The DUF2251 domain-containing protein from Chryseobacterium presented a mixed surface, with aliphatic and aromatic side chains lying among charged ones. A binder at this site had to cover the greasy groups without leaving their polar neighbors cut off from both water and a partner.

Target sequence: MSETKYLFAENNGLYDEGDDEDLKYFRPLDYPTPESYVGFIITPDTIGESLYYMSISDYELNNLDLDYEGYTQMALEARVFNHWQRVLLYYMDGEGIGSVETETFKTEMPKIFPDWTWENFIAKFESLRLSNKDK

Starting design, a helical minibinder of 78 residues: MSKKEEERIKRFRELALEALNVLRGLQKIAFATGDFELLRKQFDEIEDAIQTKDNKILEKVLKKYEKYIKEMEKKLSQ

Predicted structure:
């Protein structure tokens, strides 16, 4: 159970969980929910360009493939709908976290914002992905 | 780039992140009230303010909506 793992932590569970060295270098800048964070990985030698999503349920750092500006633009395109970061992760991976959130997102967004489409959302994401910028 | 311009851009980035929190607050209120037409107008105004890249314009819009959110959260909590 994720609660058991959290309870065994010798800290508050955010920065030195021990399983991923990058966690100690994770610098949150956005807090989408009380249980999730988005931030940079900043080591003594480097500042990564990409933002990472992390949930305290597993403490895994997930690459969003967006820099600061790309992240804020995609947040606007998603109308900050709950768990939109997981929607992007699921889109990129095709499995894993974000499956349920993606179905909810695609169903609810057109009801609230009639001009919103999944196709436009994904096209915008692909235009902003760091992995596509150097092409 | 001058130091003054660097500070202006840094401030704008901070305000853009604050805007995301404001939008989350507005969305929560809209789900509680059912007034999604208002939410769309609020979103458009904040998005327009962000697109100006003007700290004063964005700050003004965010302060207005932060006040609105506090008032509505008080009403809804009764």
């Amino acid at each position: 159970m994720s609660e058991t793992k959290y309870l065994f932590a010798e800290n508050n569970g955010l920065y030195d969980e021990g399983d991923d060295e990058d966690l100690k270098y994770f610098r949150p800048l956005d807090y989408p929910t009380p249980e999730s964070y988005v931030g940079f990985i900043i080591t003594p030698d480097t500042i990564g360009e990409s933002l990472y999503y992390m949930s305290i349920s597993d403490y895994e750092l997930n690459n969003l493939d967006l820099d600061y500006e790309g992240y804020t633009q995609m947040a606007l395109e998603a109308r900050v709908f709950n768990h939109w970061q997981r929607v992007l992760l699921y889109y990129m991976d095709g499995e894993g976290i974000g499956s349920v959130e993606t179905e909810t997102f695609k169903t609810e967004m057109p009801k609230i914002f009639p001009d919103w489409t999944w196709e436009n959302f994904i096209a915008k994401f692909e235009s902003l992905r760091l992995s596509n910028k150097d092409k | 780039m001058s130091k003054k311009e660097e500070e202006r851009i840094k401030r704008f980035r901070e305000l853009a992140l604050e805007a995301l929190n404001v939008l989350r607050g507005l969305q929560k209120i809209a789900f509680a009230t059912g007034d999604f037409e208002l939410l769309r107008k609020q979103f458009d105004e904040i998005e327009d303010a962000i697109q100006t890249k003007d700290n004063k314009i964005l700050e003004k819009v965010l302060k207005k909506y932060e006040k609105y959110i506090k008032e509505m959260e008080k009403k809804l909590s009764q």

All structures were computed, and each gain or loss reflects how a predictive model judged a variant's interface, not a measurement. Each variant was built on the best design so far, called the baseline, and compared with it.

## Variant 1: N21D and L39A

The paired swaps N21D and L39A were disfavored by the calculation. On the binder's first helix, N21 had grazed target D30, while L39 on the second had rested against target F113. The variant could not be placed reliably. Either a new carboxylate near D30 or the loss of leucine's bulk could have been responsible.

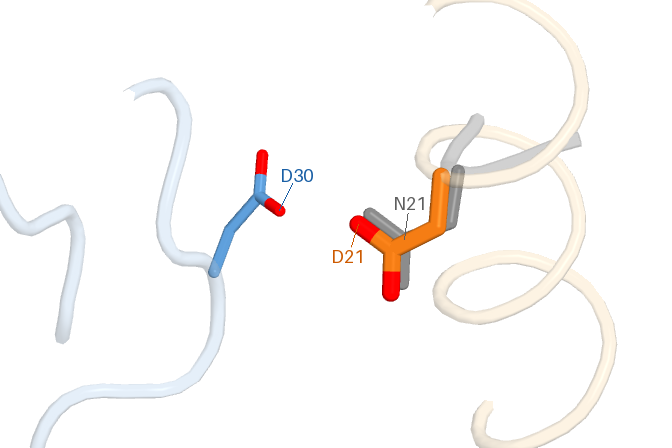
N21D beside target D30, with the old side chain in gray, the new one in orange and the target in blue. In every panel, a dashed line is a polar contact in that particular model; the text counts only contacts that most of the models share.

## Variant 2: F31E and F43M

Combining F31E with F43M was strongly disfavored. Binder F31 had covered target I112, and F43 had lain against target L76 and R79. With both rings gone, no dependable complex emerged. A charge facing isoleucine is usually costly, and methionine lacks a ring's flat face, but the two effects were not separated.

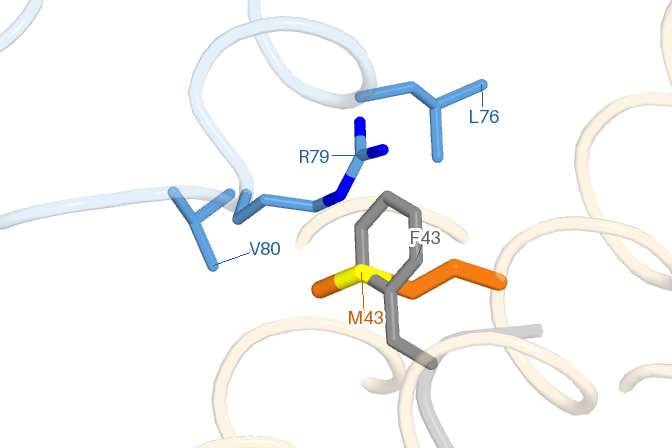
F43M with target L76, R79 and V80.

## Variant 3: L17Q

The calculation disfavored L17Q. This first-helix leucine had nestled against target L29 and Y68, whereas the glutamine variant found no convincing position. An amide was probably a poor substitute in a spot lined by an aliphatic chain and an aromatic ring.

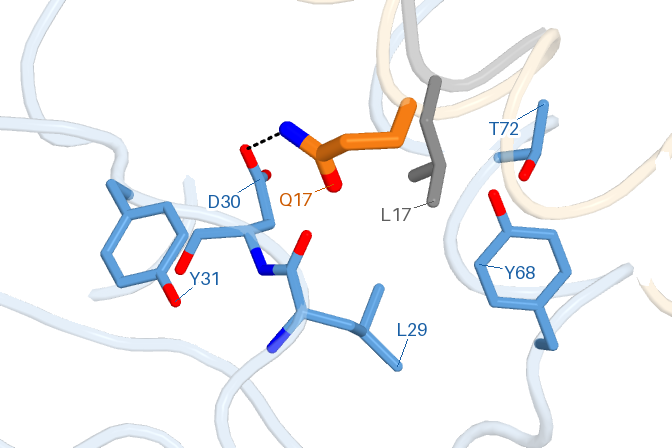
L17Q among target L29, D30, Y31, Y68 and T72.

## Variant 4: R13I

R13I, a turn earlier on the same helix, was also disfavored. The arginine had leaned on target Y68 and shared a backbone hydrogen bond with it. With isoleucine the binder's placement became uncertain, so there were no new contacts to inspect. The stiff, β-branched side chain may have been unable to follow the ring as arginine's long stem had.

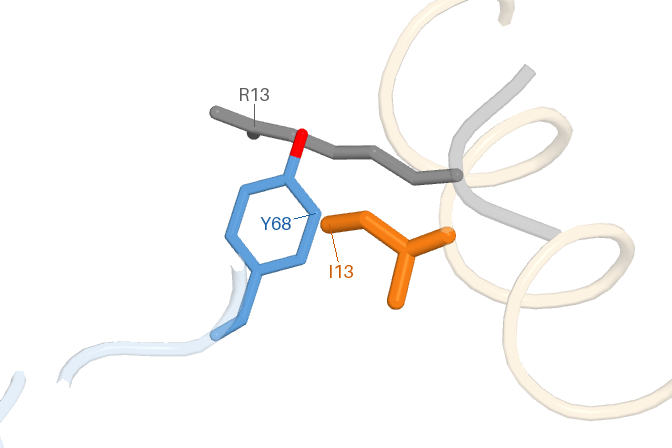
R13I next to target Y68.

## Variant 5: Q27N

Q27N was favored by the calculation and became the baseline. Glutamine, on the first helix, had only skimmed the target loop from R79 to N82. Asparagine formed hydrogen bonds to the backbone of target R79 and V80. Removing a methylene apparently set the same amide group at a better distance from the loop.

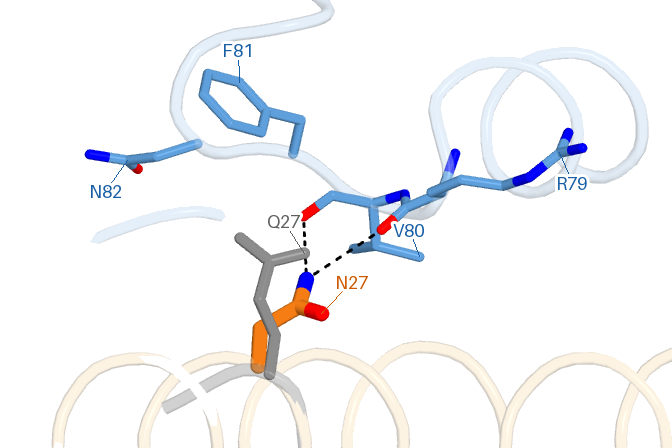
Q27N alongside target R79, V80, F81 and N82.

## Variant 6: R13M

With N27 in place, R13M was strongly favored and was carried forward. Methionine kept both the packing and the backbone hydrogen bond with target Y68, while giving up arginine's salt bridge to target E69. A flexible, unbranched chain plausibly suited the tyrosine ring, but the contacts did not explain so large a gain.

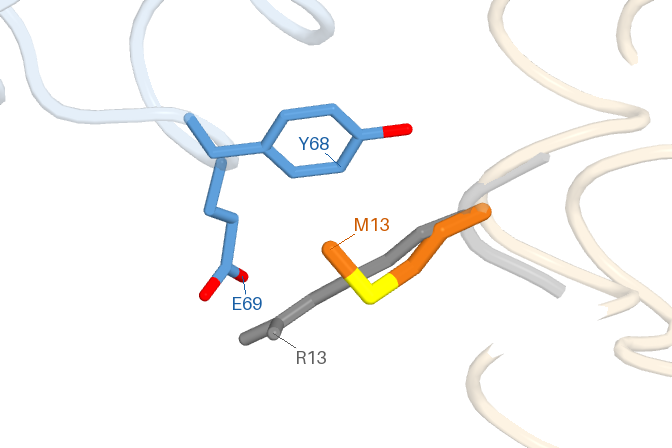
R13M with target Y68 and E69.

## Variant 7: E14D and L20V

The calculation favored E14D together with L20V, and both joined the baseline. Binder position 14 only brushed target Y68 with either acid. At position 20, leucine had met target A75, whereas valine reached T72, A75 and V80.

Nearby, binder A16 settled against target T72 and binder L17 against target D30, suggesting that the smaller side chain let the first helix seat more snugly. The gain came even though binder N27 lost its hydrogen bond to target V80 and binder E47 approached the like charge of target E77.

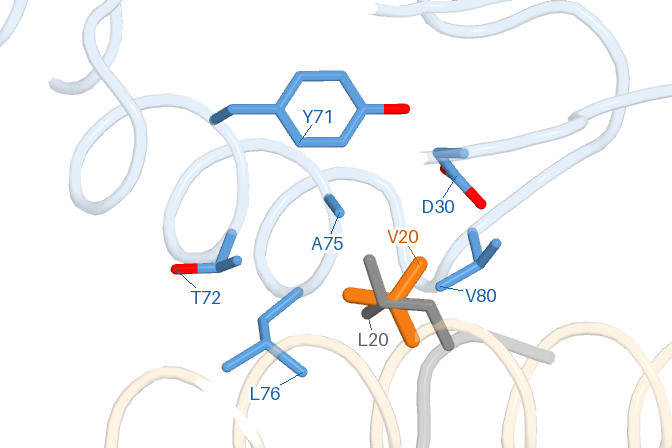
L20V among target D30, Y71, T72, A75, L76 and V80.

## Variant 8: R40S

R40S, on the second helix, was heavily disfavored. Arginine had lain along target F113 and hydrogen-bonded to the backbone of target I112, but serine scarcely reached F113. The whole binder shifted: its M13, A16 and L17 lost interactions with target Y68 and T72, and its N-terminal stretch met target L7, F8 and I47. Arginine's reach seemed to help hold the binder's orientation.

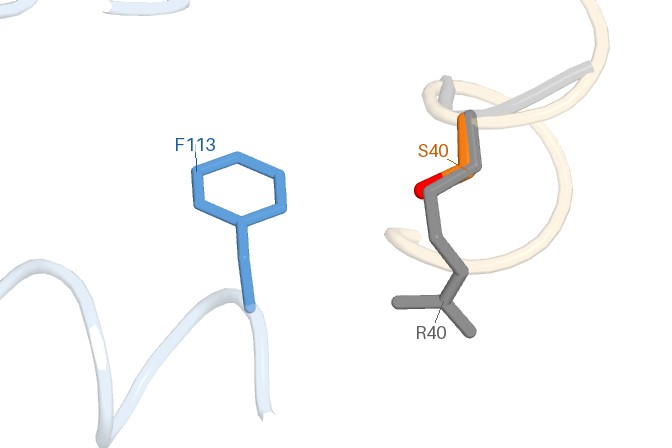
R40S near target F113, with the old binder laid onto the new pose.

## Variant 9: V20L

Restoring leucine through V20L was disfavored. The side chain kept target A75 but lost T72 and V80. Binder A16 and L17 also gave up their recently gained contacts, although N27 recovered its hydrogen bond to target V80. Because binder D14 stayed in place, this reversal showed that valine carried a predicted benefit of its own.

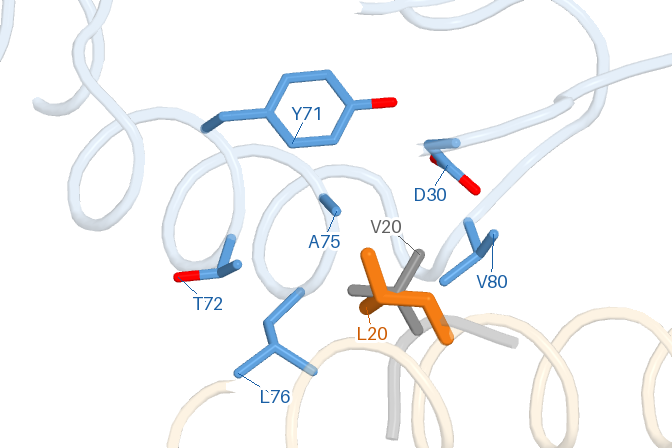
V20L with target D30, Y71, T72, A75, L76 and V80.

## Variant 10: F43W

The calculation went against F43W. Phenylalanine on the second helix had touched target L76, R79 and F113, and tryptophan kept only R79 and F113. On the other helix, binder V20 parted from target T72 and binder R24 from target P32. The larger ring may have nudged the binder out of its close fit, at a cost that easing the repulsion between binder E47 and target E77 did not repay.

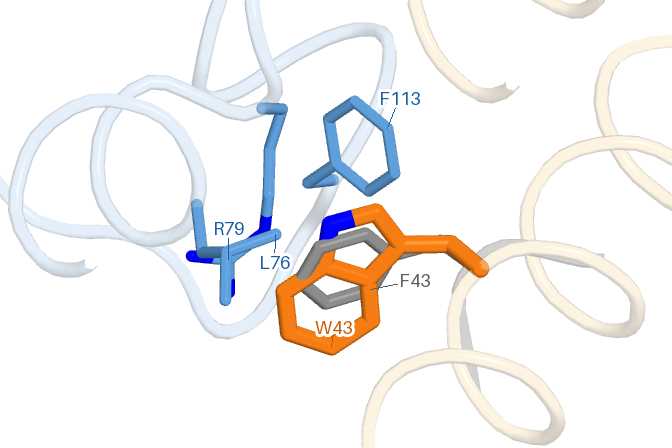
F43W beside target L76, R79 and F113.

## Variant 11: F36L

F36L proved strongly disfavored. At this second-helix position, leucine still contacted target I112 as phenylalanine had, while binder V20 lost touch with target T72. Such modest changes did not account for the size of the drop, though the ring's breadth may have mattered.

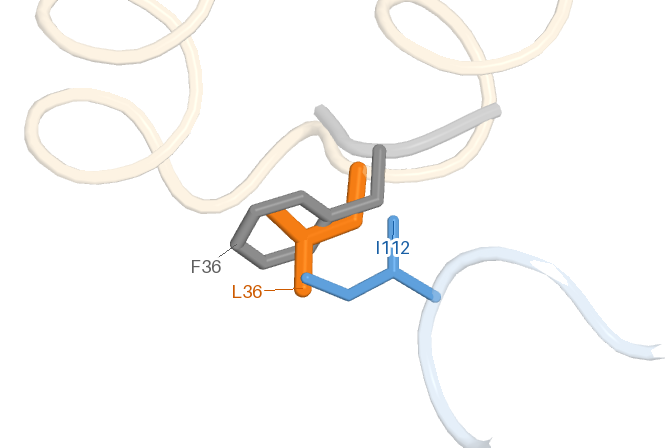
F36L next to target I112.

## Variant 12: A16G

Removing a methyl group with A16G was strongly disfavored by the calculation. Alanine had sat against target T72, while glycine made only glancing contact with T72 and Y68. Binder L17 lost target D30 and binder V20 lost T72, and new contacts from binder F12 and M13 did not compensate. Glycine probably left a gap, and it also tends to destabilize helices.

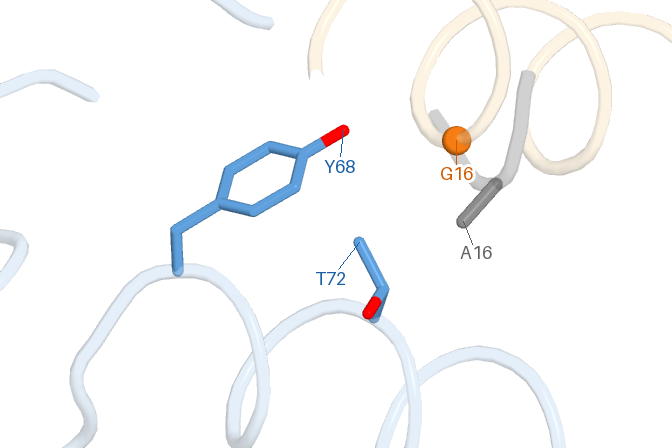
A16G with target Y68 and T72.

## Variant 13: M13R

The reversal M13R was neither favored nor disfavored, so methionine stayed. Arginine preserved the interactions with target Y68 and restored the salt bridge to target E69, to no clear advantage. Methionine's earlier lead had thus faded once the binder carried D14 and V20, suggesting that a swap's worth can depend on the surrounding sequence.

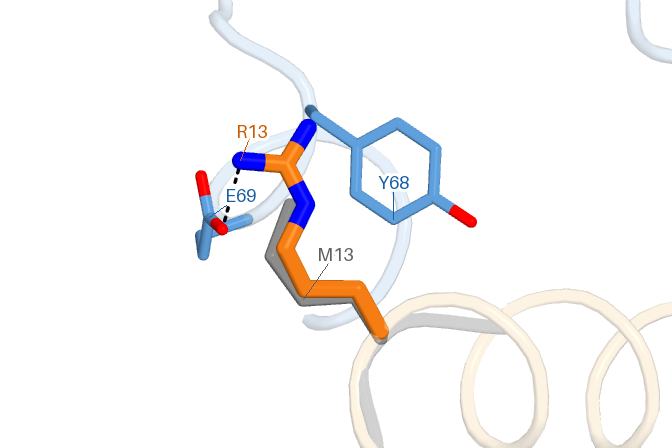
M13R beside target Y68 and E69.

## Variant 14: V20L and N27Q

The double reversal V20L and N27Q was strongly disfavored. Leucine again lost target T72 and V80, and binder A16 came away from T72. Glutamine gave up asparagine's hydrogen bond to the target R79 backbone and merely skirted the loop. The drop exceeded that of V20L alone, supporting a separate contribution from the shorter amide.

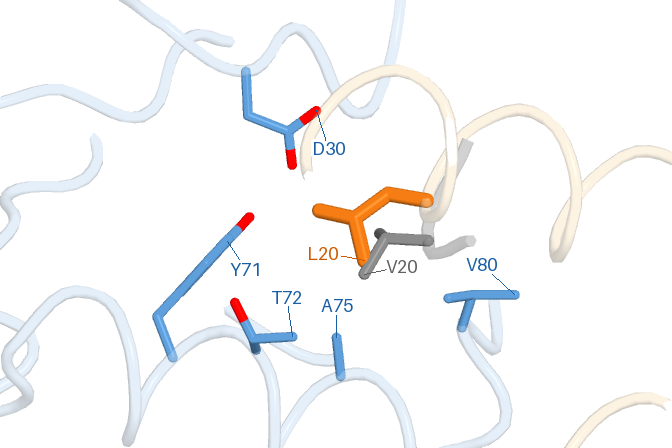
V20L among target D30, Y71, T72, A75 and V80.

## Variant 15: R24K and N27S

The calculation sharply disfavored R24K paired with N27S. Binder R24, on the first helix, had formed a salt bridge with target D30 and rested on P32 and V80, while binder N27 had bonded to the target R79 backbone. No trustworthy arrangement was found for the variant. Lysine kept the charge without the flat guanidinium group, and serine may have been too short, but neither swap could be blamed alone.

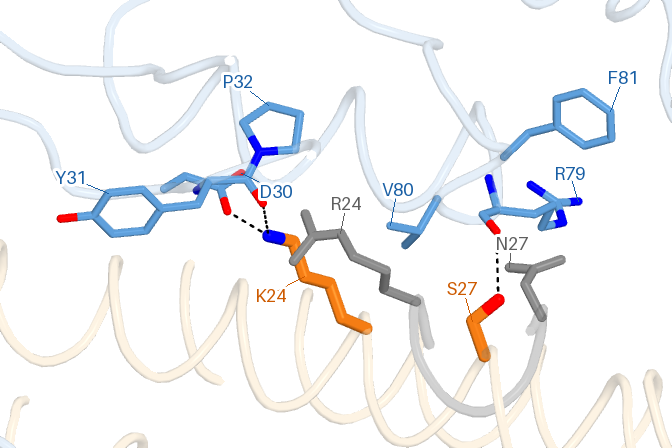
R24K and N27S with target D30, Y31, P32, R79, V80 and F81.

## Variant 16: R24E

Reversing a charge with R24E was strongly disfavored. The swap put an acid where the binder had paired with target D30, and the complex could no longer be modelled with confidence. Trading a salt bridge for repulsion was the likely cause, perhaps compounded by poorer coverage of target P32 and V80.

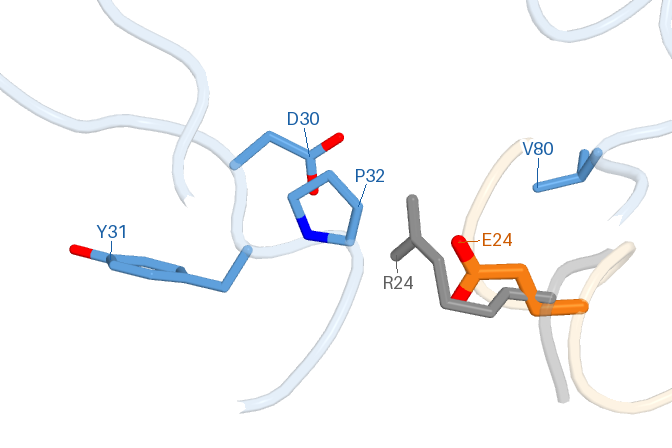
R24E near target D30, Y31, P32 and V80.

## The resulting design and its lessons

The best design was variant 7, which carried R13M, E14D, L20V and Q27N. It was strongly favored over the start, and its interface was predicted with confidence.

Final sequence: MSKKEEERIKRFMDLALEAVNVLRGLNKIAFATGDFELLRKQFDEIEDAIQTKDNKILEKVLKKYEKYIKEMEKKLSQ

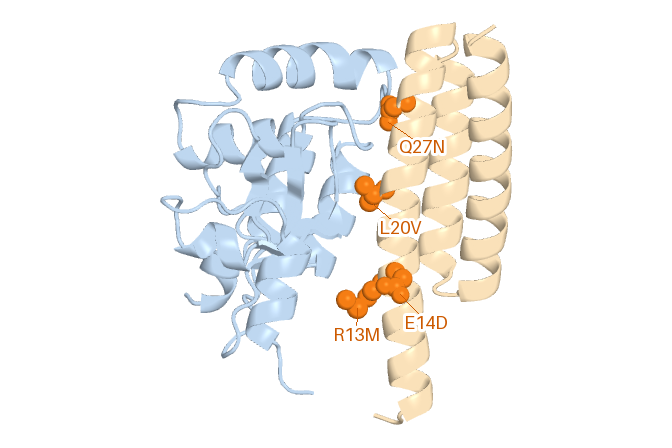
The whole final complex, with the target in pale blue, the binder in pale orange and the side chains that differ from the start as orange spheres.

On the binder's first helix, the predictions favored compact nonpolar side chains facing target T72, A75 and V80: alanine at 16 and valine at 20. Beside them, leucine at 17 covered target L29 and Y68. Position 13 suited a long, flexible chain against Y68, with methionine and arginine about equal in the final setting. The preferred polar anchors were arginine at 24 for target D30 and asparagine at 27 for the target R79 backbone.

On the second helix, the predictions favored phenylalanine at 36 and 43 and arginine at 40, together covering target L76, R79, I112 and F113. Binder F31 and L39 added hydrophobic contact, though each was changed only within a pair of swaps. The binder residues to avoid, by these predictions, were isoleucine at 13, glycine at 16, glutamine at 17, an acid at 24, the larger alternatives tried at 20, 27 and 43, and the smaller ones tried at 36 and 40.